Interviewer: What surface of the target does the binder cover?

Designer: Mostly a set of beta strands and an adjoining loop, where charged side chains lie among hydrophobic ones. The target is a DUF2794 domain-containing protein from Hyphomicrobiales, and the binder is a nanobody.

Interviewer: The target sequence is: MTNLYRLADQRARRRIVSFDRRELSRLLNLYSMRVASGEWRDYAIDFRPGMAIFSIFRHTAEQPLFAIAKVPGTSGGGYMVYNGPRKLAHGDSLEDVLRVFDRKLRLLLS

The starting nanobody is: QVQLQESGGGLVQAGGSLRLSCTTSGRTSSINAISWFRQAPGEEREFVGAIRGGSGATYYADSVKGRFTISRDNAKNTFYLQMNSLKTEDTAVYYCAARVRSSVGEPFEYTFYWGQGTQVTVSS

Predicted starting complex, target first:
């Protein structure tokens, strides 16, 4: 029983992950462009232990249309984009994963 | 768990005003947003407006913007929908809904709790 208890304790006490100012500005810019076009109606930001999440809603009372997660230390990179339960992108750079919001994303969702 | 109960519905003449209440209980600190919806007979539920739990920012459907206002009383765990300049097309059952982040789900999962609804009837 070497350090199982300590490892679990360390994970439970991991610091709150947040989007930094640059990242948040980028996410809000993306959102603002799409809300003006009427595609996206709401967003939510969650900073929690080990993960930060930017959620995008087509409708306030529905599951998010997209979720952008920042999870430092994840194999394959610390950024992910979800469409519902489907992972659309995973990488080391927020900019790279956000490229899924180009025009061809509409074709994938249609 | 979150429980919601609407109240304040009734009959009102066109041009009049009415204030609905949405009283929340249970795990109210986990509420991410409170929304108002309405449903007329034979129609789908229609978004009316919402208030974000943290910032208190509000936003509204175009059909009610300028006439309806959402506010909060933190001490009473109650949210209000102030409806002014009512029209006959505002007649509907009004629902409040709480958006709660699922603590055990995937990053994309939220749980929604709904009240039972309160009838608003606007007569001409």

How should we read the comparisons?

Designer: Every structure and binding effect here is computed rather than measured. Each candidate is made from the current lead, the best design so far, and compared with it. Numbering runs sequentially along each chain, without an antibody scheme.

Interviewer: What does Pro107Ile do in CDR3, the nanobody's third binding loop?

Designer: Predicted binding is about the same, so proline stays. Both side chains rest against target Met51 and Ile53. Isoleucine also reaches target Tyr82, but the binder's framework residues Phe37 and Phe47 lose touch with target His59, which may offset that gain.

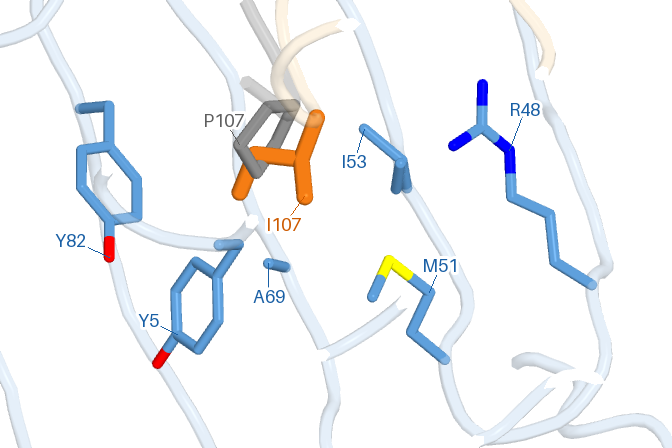
Pro107Ile is shown near target Met51, Ile53 and Tyr82, with the old side chain gray, the new one orange and target residues blue. The close-ups each come from a single predicted structure, whose polar contacts are dashed; only those that persist from model to model count as bonds in the text.

Interviewer: And Ser102Asp with Phe108Ile, both in CDR3?

Designer: The pair weakens predicted binding. In the current lead, Ser102 grazes target Arg48, while Phe108 lies against target Tyr82 and Gly84. The candidate cannot be placed reliably. Losing the aromatic ring may cost packing, but either change could be responsible.

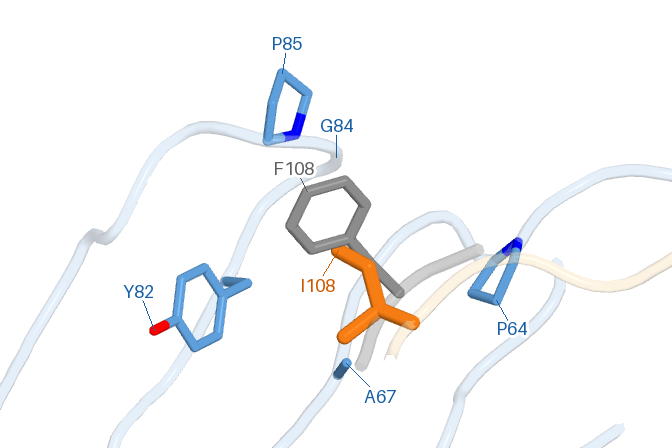
Phe108Ile is shown with target Ala67, Tyr82 and Gly84.

Interviewer: What about Arg99Leu with Tyr110His in that loop?

Designer: Predicted binding is far weaker. Arg99 forms a salt bridge with target Asp42 and leans on target Phe57. Tyr110 hydrogen-bonds to target Ser55 and covers target Phe57 and Pro64. The replacements have no dependable modelled position, but they remove a positive charge and shrink a ring around the same patch.

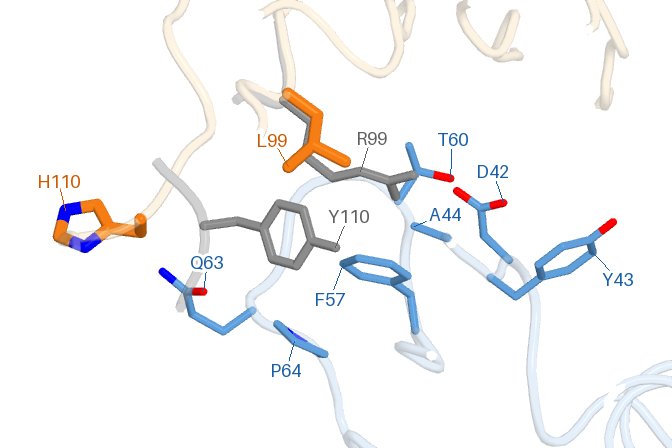
Arg99Leu and Tyr110His are laid onto the earlier pose near target Asp42, Phe57 and Pro64.

Interviewer: How does Arg99Ser fare alone?

Designer: It gives weaker predicted binding. Its placement is uncertain, but serine is short and neutral, so it cannot keep the salt bridge to target Asp42.

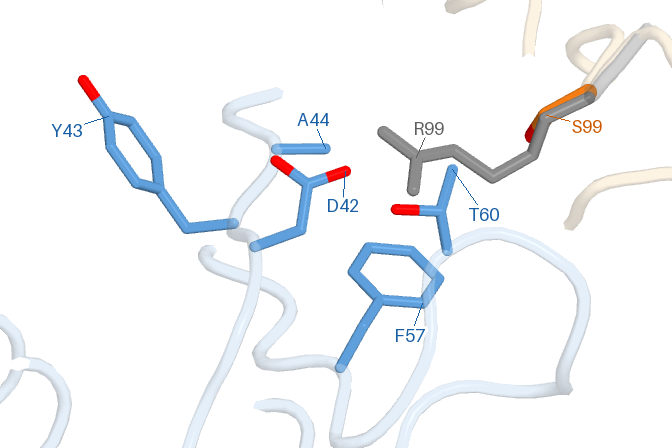
Arg99Ser is overlaid on the earlier pose beside target Asp42 and Phe57.

Interviewer: And a larger side chain, Arg99Tyr?

Designer: Predicted binding is weaker again, with no trustworthy arrangement of the complex. A ring could in principle meet target Phe57, so the result suggests that bulk cannot stand in for arginine.

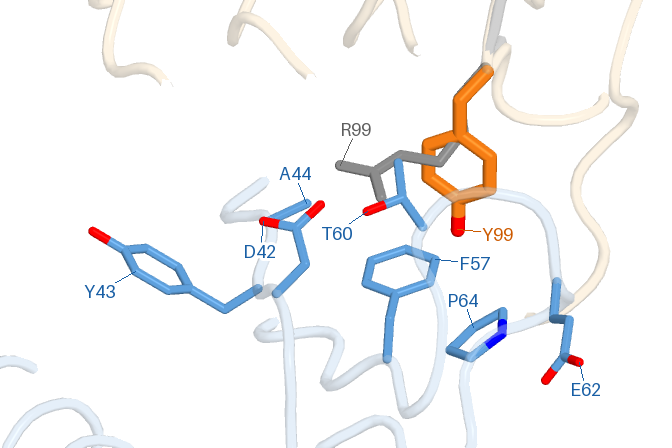
Arg99Tyr is placed on the earlier pose near target Asp42, Phe57 and Pro64.

Interviewer: What does Arg99Leu do by itself?

Designer: It weakens predicted binding, and the pose is unresolved. Leucine offers hydrophobic surface but no partner for target Asp42. The loss is smaller than with Tyr110His included, which suggests that the histidine adds its own cost in that pair.

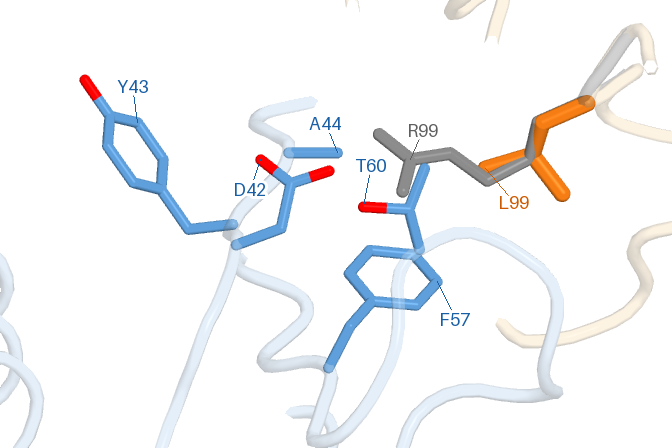
Arg99Leu is superimposed on the earlier pose with target Asp42 and Phe57.

Interviewer: And Arg99Asn?

Designer: Here predicted binding is much weaker. The short, neutral amide presumably replaces neither arginine's reach nor its charge. Without a reliable structure, it is unclear why it falls further than serine.

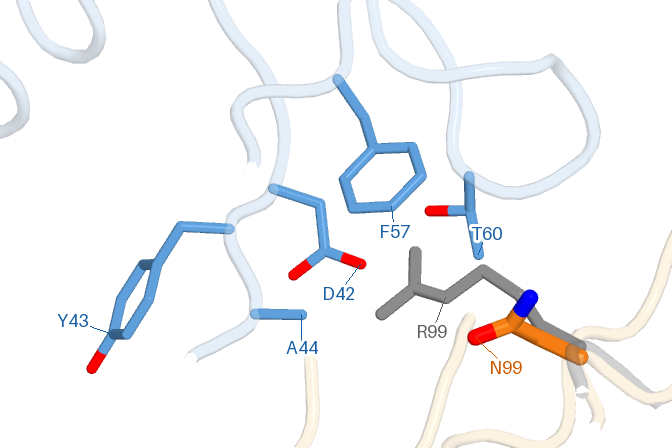
Arg99Asn is set on the earlier pose near target Asp42, Phe57 and Thr60.

Interviewer: What happens with Gly54Phe in CDR2?

Designer: Predicted binding is stronger, and this becomes the current lead. Neither residue makes steady contact with the target. Elsewhere, the backbones of binder Ser102 and Gly105 gain hydrogen bonds to target Arg48 and binder Pro107 meets target Ala69, while the framework contacts with target His59 disappear. Replacing flexible glycine may shift how the nanobody sits, an indirect effect.

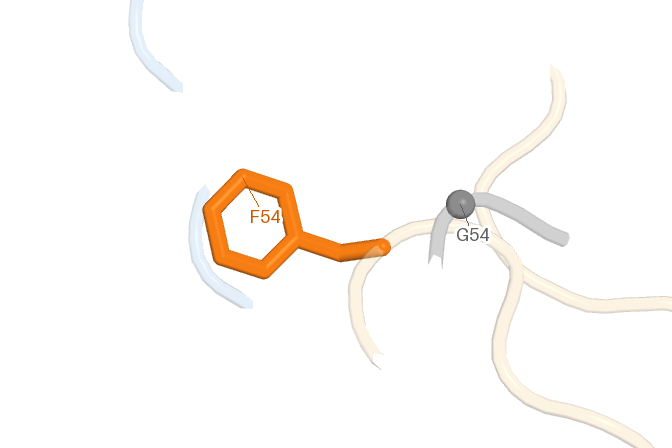
Gly54Phe is shown with no target residue close enough to draw.

Interviewer: How about Tyr59Trp in CDR2 with Ser103Lys in CDR3?

Designer: Predicted binding is essentially unchanged, and neither is kept. Tryptophan rests on target Asp42, whereas the current lead's tyrosine rests on target Arg41. Position 103 only brushes target Arg48 either way. Other contacts come and go, apparently balancing out.

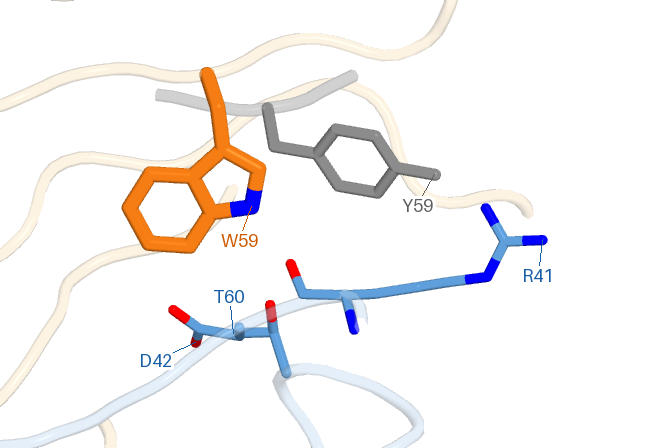
Tyr59Trp is shown with target Arg41, Asp42 and Thr60.

Interviewer: What does Arg99His do in the current lead?

Designer: It makes predicted binding far weaker. Arginine now hydrogen-bonds to the backbone of target Thr60, besides contacting target Asp42 and Phe57. Histidine is shorter and mostly uncharged, so it probably cannot span these partners, though its own placement is uncertain.

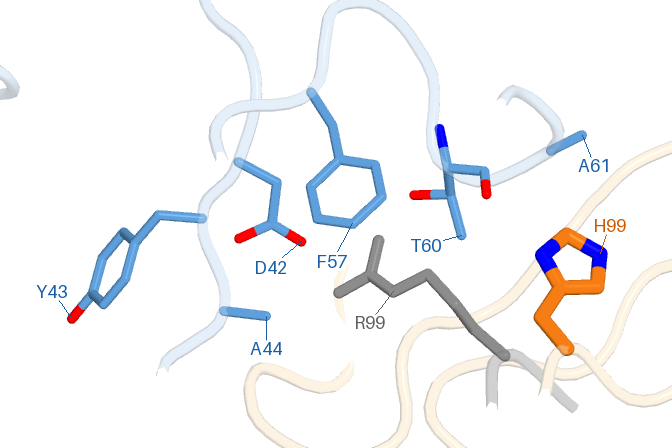
Arg99His is shown near target Asp42, Phe57 and Thr60.

Interviewer: And Arg99Lys, which keeps the positive charge?

Designer: Predicted binding is weaker, and no dependable pose emerges. Charge alone seems insufficient. Arginine's flat guanidinium group can donate hydrogen bonds in several directions while lying against a ring, which lysine's amine imitates poorly.

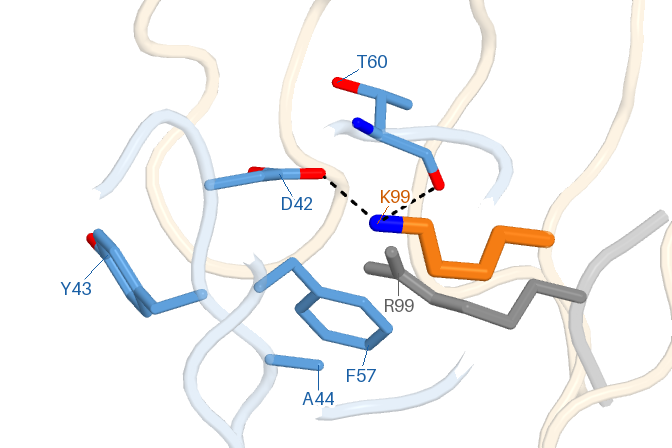
Arg99Lys appears beside target Asp42, Phe57 and Thr60.

Interviewer: What comes of Glu106Asn in CDR3?

Designer: Stronger predicted binding, so it is carried forward. Glutamate only skims target Tyr82, and asparagine only skims target Tyr5, so direct contacts explain little. The benefit may lie elsewhere: binder Phe108 gains packing against target Ile53 and Ala67, and binder Tyr59 hydrogen-bonds to target Asp42, although some other contacts are lost.

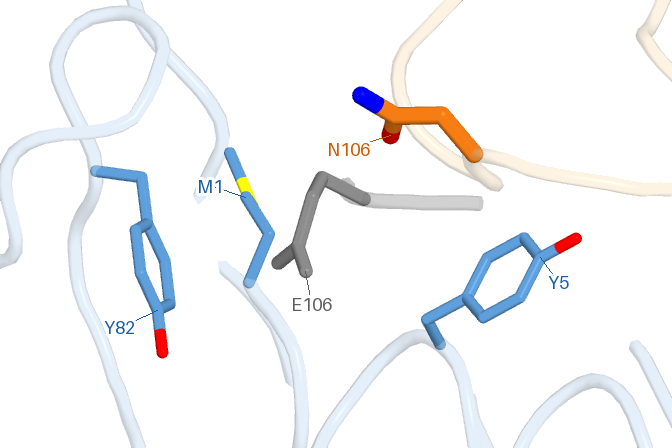
Glu106Asn is shown with target Met1, Tyr5 and Tyr82.

Interviewer: And Tyr110Asn?

Designer: That weakens predicted binding. Asparagine keeps the backbone hydrogen bond to target Gln63 and still touches target Phe57. It loses tyrosine's hydrogen bonds to target Asp46 and Ser55, along with packing against target Pro64. The site seems to suit a long ring with a polar tip.

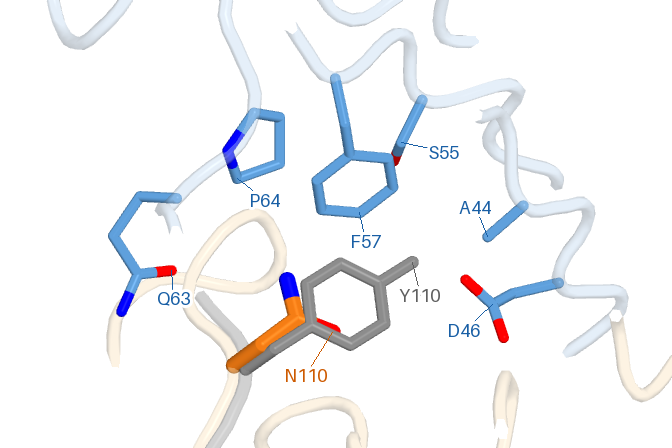
Tyr110Asn is shown among target Asp46, Ser55, Phe57 and Pro64.

Interviewer: How does Arg52Asn in CDR2 compare?

Designer: Predicted binding gets stronger, making this the current lead. The salt bridge to target Asp42 becomes a hydrogen bond, and asparagine adds a bond to the backbone of target Tyr43 while still lying against that residue. Binder Phe54 now reaches target Tyr43 too. The compact amide may let CDR2 settle closer.

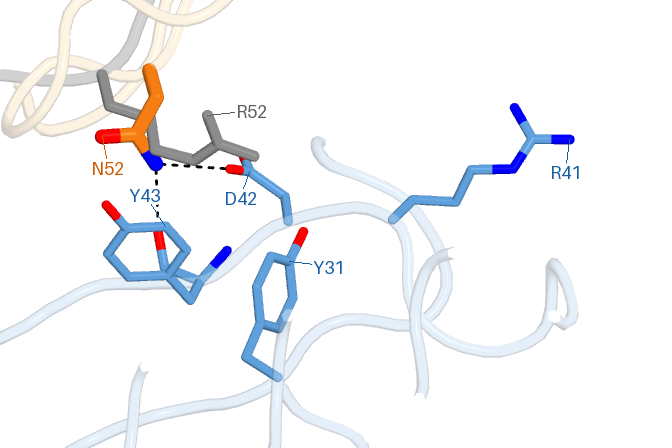
Arg52Asn is shown with target Arg41, Asp42 and Tyr43.

Interviewer: What about Phe112Arg, near the end of CDR3?

Designer: Predicted binding comes out weaker. Phenylalanine lies against target Ala61 and Glu62. Arginine keeps the former contact and hydrogen-bonds to the backbones of target Thr60 and Ala61. Those bonds may not repay the cost of confining a long, charged side chain.

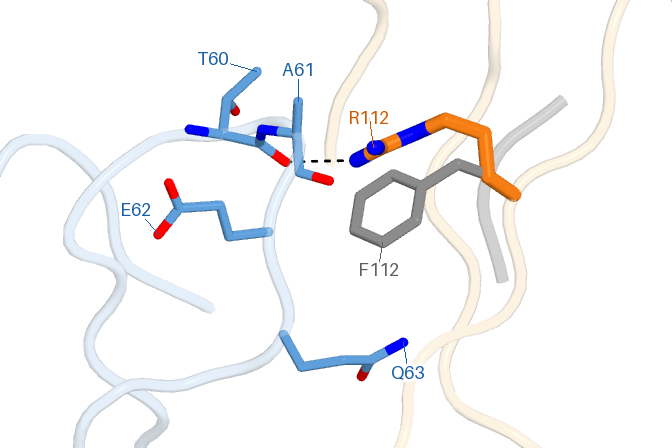
Phe112Arg is shown beside target Thr60, Ala61 and Glu62.

Interviewer: And Ser55Arg in the binder's CDR2?

Designer: This candidate has weaker predicted binding. Serine hydrogen-bonds to target Tyr43, whereas arginine merely grazes the target's helical Leu24 and Leu28, poor partners for a charge. Binder Phe54 also loses its hold on target Tyr43, suggesting that the larger residue disturbs the loop's fit.

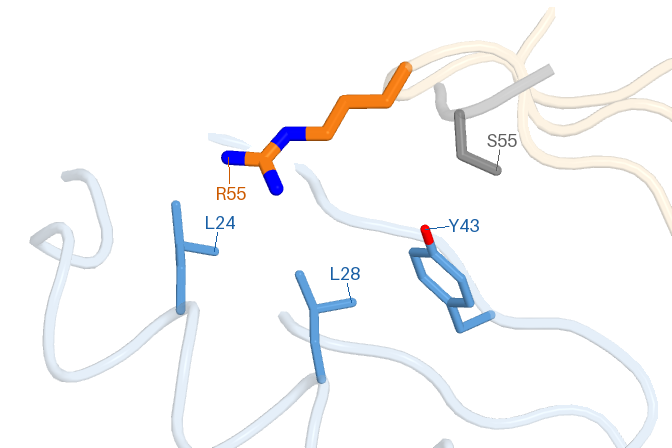
Ser55Arg is shown near target Leu24, Leu28 and Tyr43.

Interviewer: What does Phe112Lys do?

Designer: It weakens predicted binding. Lysine scarcely reaches target Ala61, so it appears to give up the ring's packing with nothing in return.

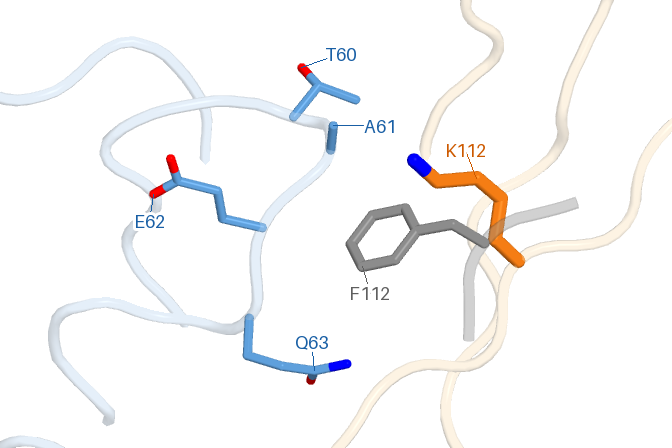
Phe112Lys appears with target Thr60, Ala61 and Glu62.

Interviewer: And Arg101Asn with Phe112Asn, both in CDR3?

Designer: Together they strengthen predicted binding, and both are kept. Arg101 forms a salt bridge with target Asp46 but sits near the like charge of target Arg48. Asn101 stays against that aspartate and hydrogen-bonds to that arginine. Asn112 touches target Ala61 and bonds to its backbone, while binder Asn32 gains a hydrogen bond to target Asp46. Relief of repulsion is plausible, but neither change can be credited alone.

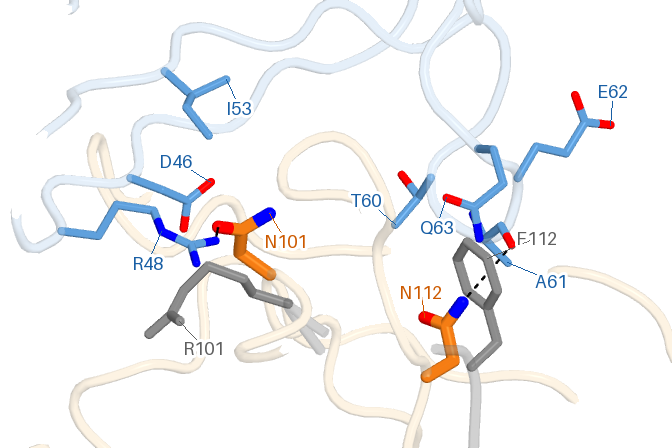
Arg101Asn and Phe112Asn are shown with target Asp46, Arg48 and Ala61.

Interviewer: How about Ser35Gly in CDR1 with Glu109Asp in CDR3?

Designer: Predicted binding is far weaker. Glycine loses serine's faint contact with target Thr60, and either acid only brushes target Gln63, which hardly explains so large a drop. Binder Asn32 loses its hydrogen bond to target Asp46, and binder Tyr110 its packing there, so the pair may disturb how the loops are supported.

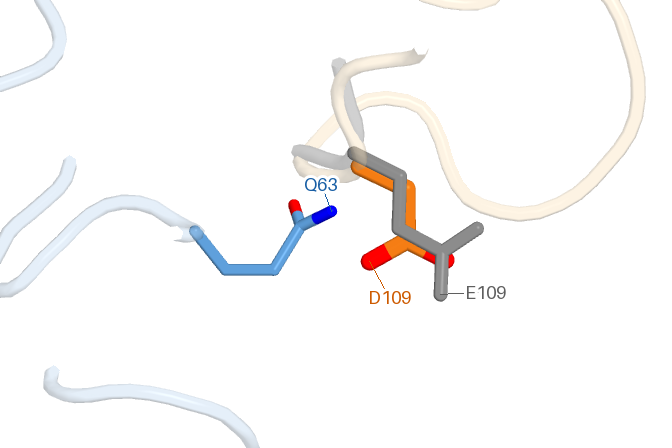
Glu109Asp is shown beside target Gln63.

Interviewer: Which design ranks highest overall?

Designer: The one carrying Arg52Asn, Gly54Phe, Arg101Asn, Glu106Asn and Phe112Asn. Its predicted binding is far stronger than the starting nanobody's, with moderate confidence in the modelled interface. Its sequence is: QVQLQESGGGLVQAGGSLRLSCTTSGRTSSINAISWFRQAPGEEREFVGAINGFSGATYYADSVKGRFTISRDNAKNTFYLQMNSLKTEDTAVYYCAARVNSSVGNPFEYTNYWGQGTQVTVSS

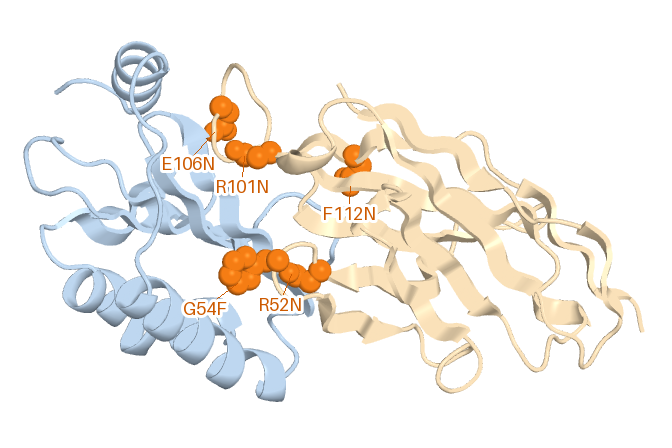
The whole final complex is shown with the target pale blue, the binder pale orange and the changed side chains as orange spheres.

Interviewer: So what does this target want from a binder?

Designer: The predictions favor a CDR3 anchored by Arg99, which links target Asp42, Phe57 and Thr60, and by Tyr110, whose ring covers target Phe57 and Pro64 while it hydrogen-bonds to target Asp46 and Ser55. Binder Pro107 and Phe108 supply hydrophobic cover around target Met51, Ile53 and Tyr82, with isoleucine tolerated at 107.

Around that core, they favor compact polar side chains: binder Asn52 and Ser55 at target Tyr43, with binder Phe54 packing alongside, and binder Asn101 and Asn112, as a pair, at target Arg48 and Ala61. Asparagine also outranks glutamate at binder position 106, despite little direct contact.

They argue against replacing binder Arg99, even with lysine, shrinking Tyr110, or putting long positive side chains at binder positions 55 and 112. They also disfavor Ser102Asp with Phe108Ile, and especially Ser35Gly with Glu109Asp, so residues that hardly meet the target are not necessarily free to change.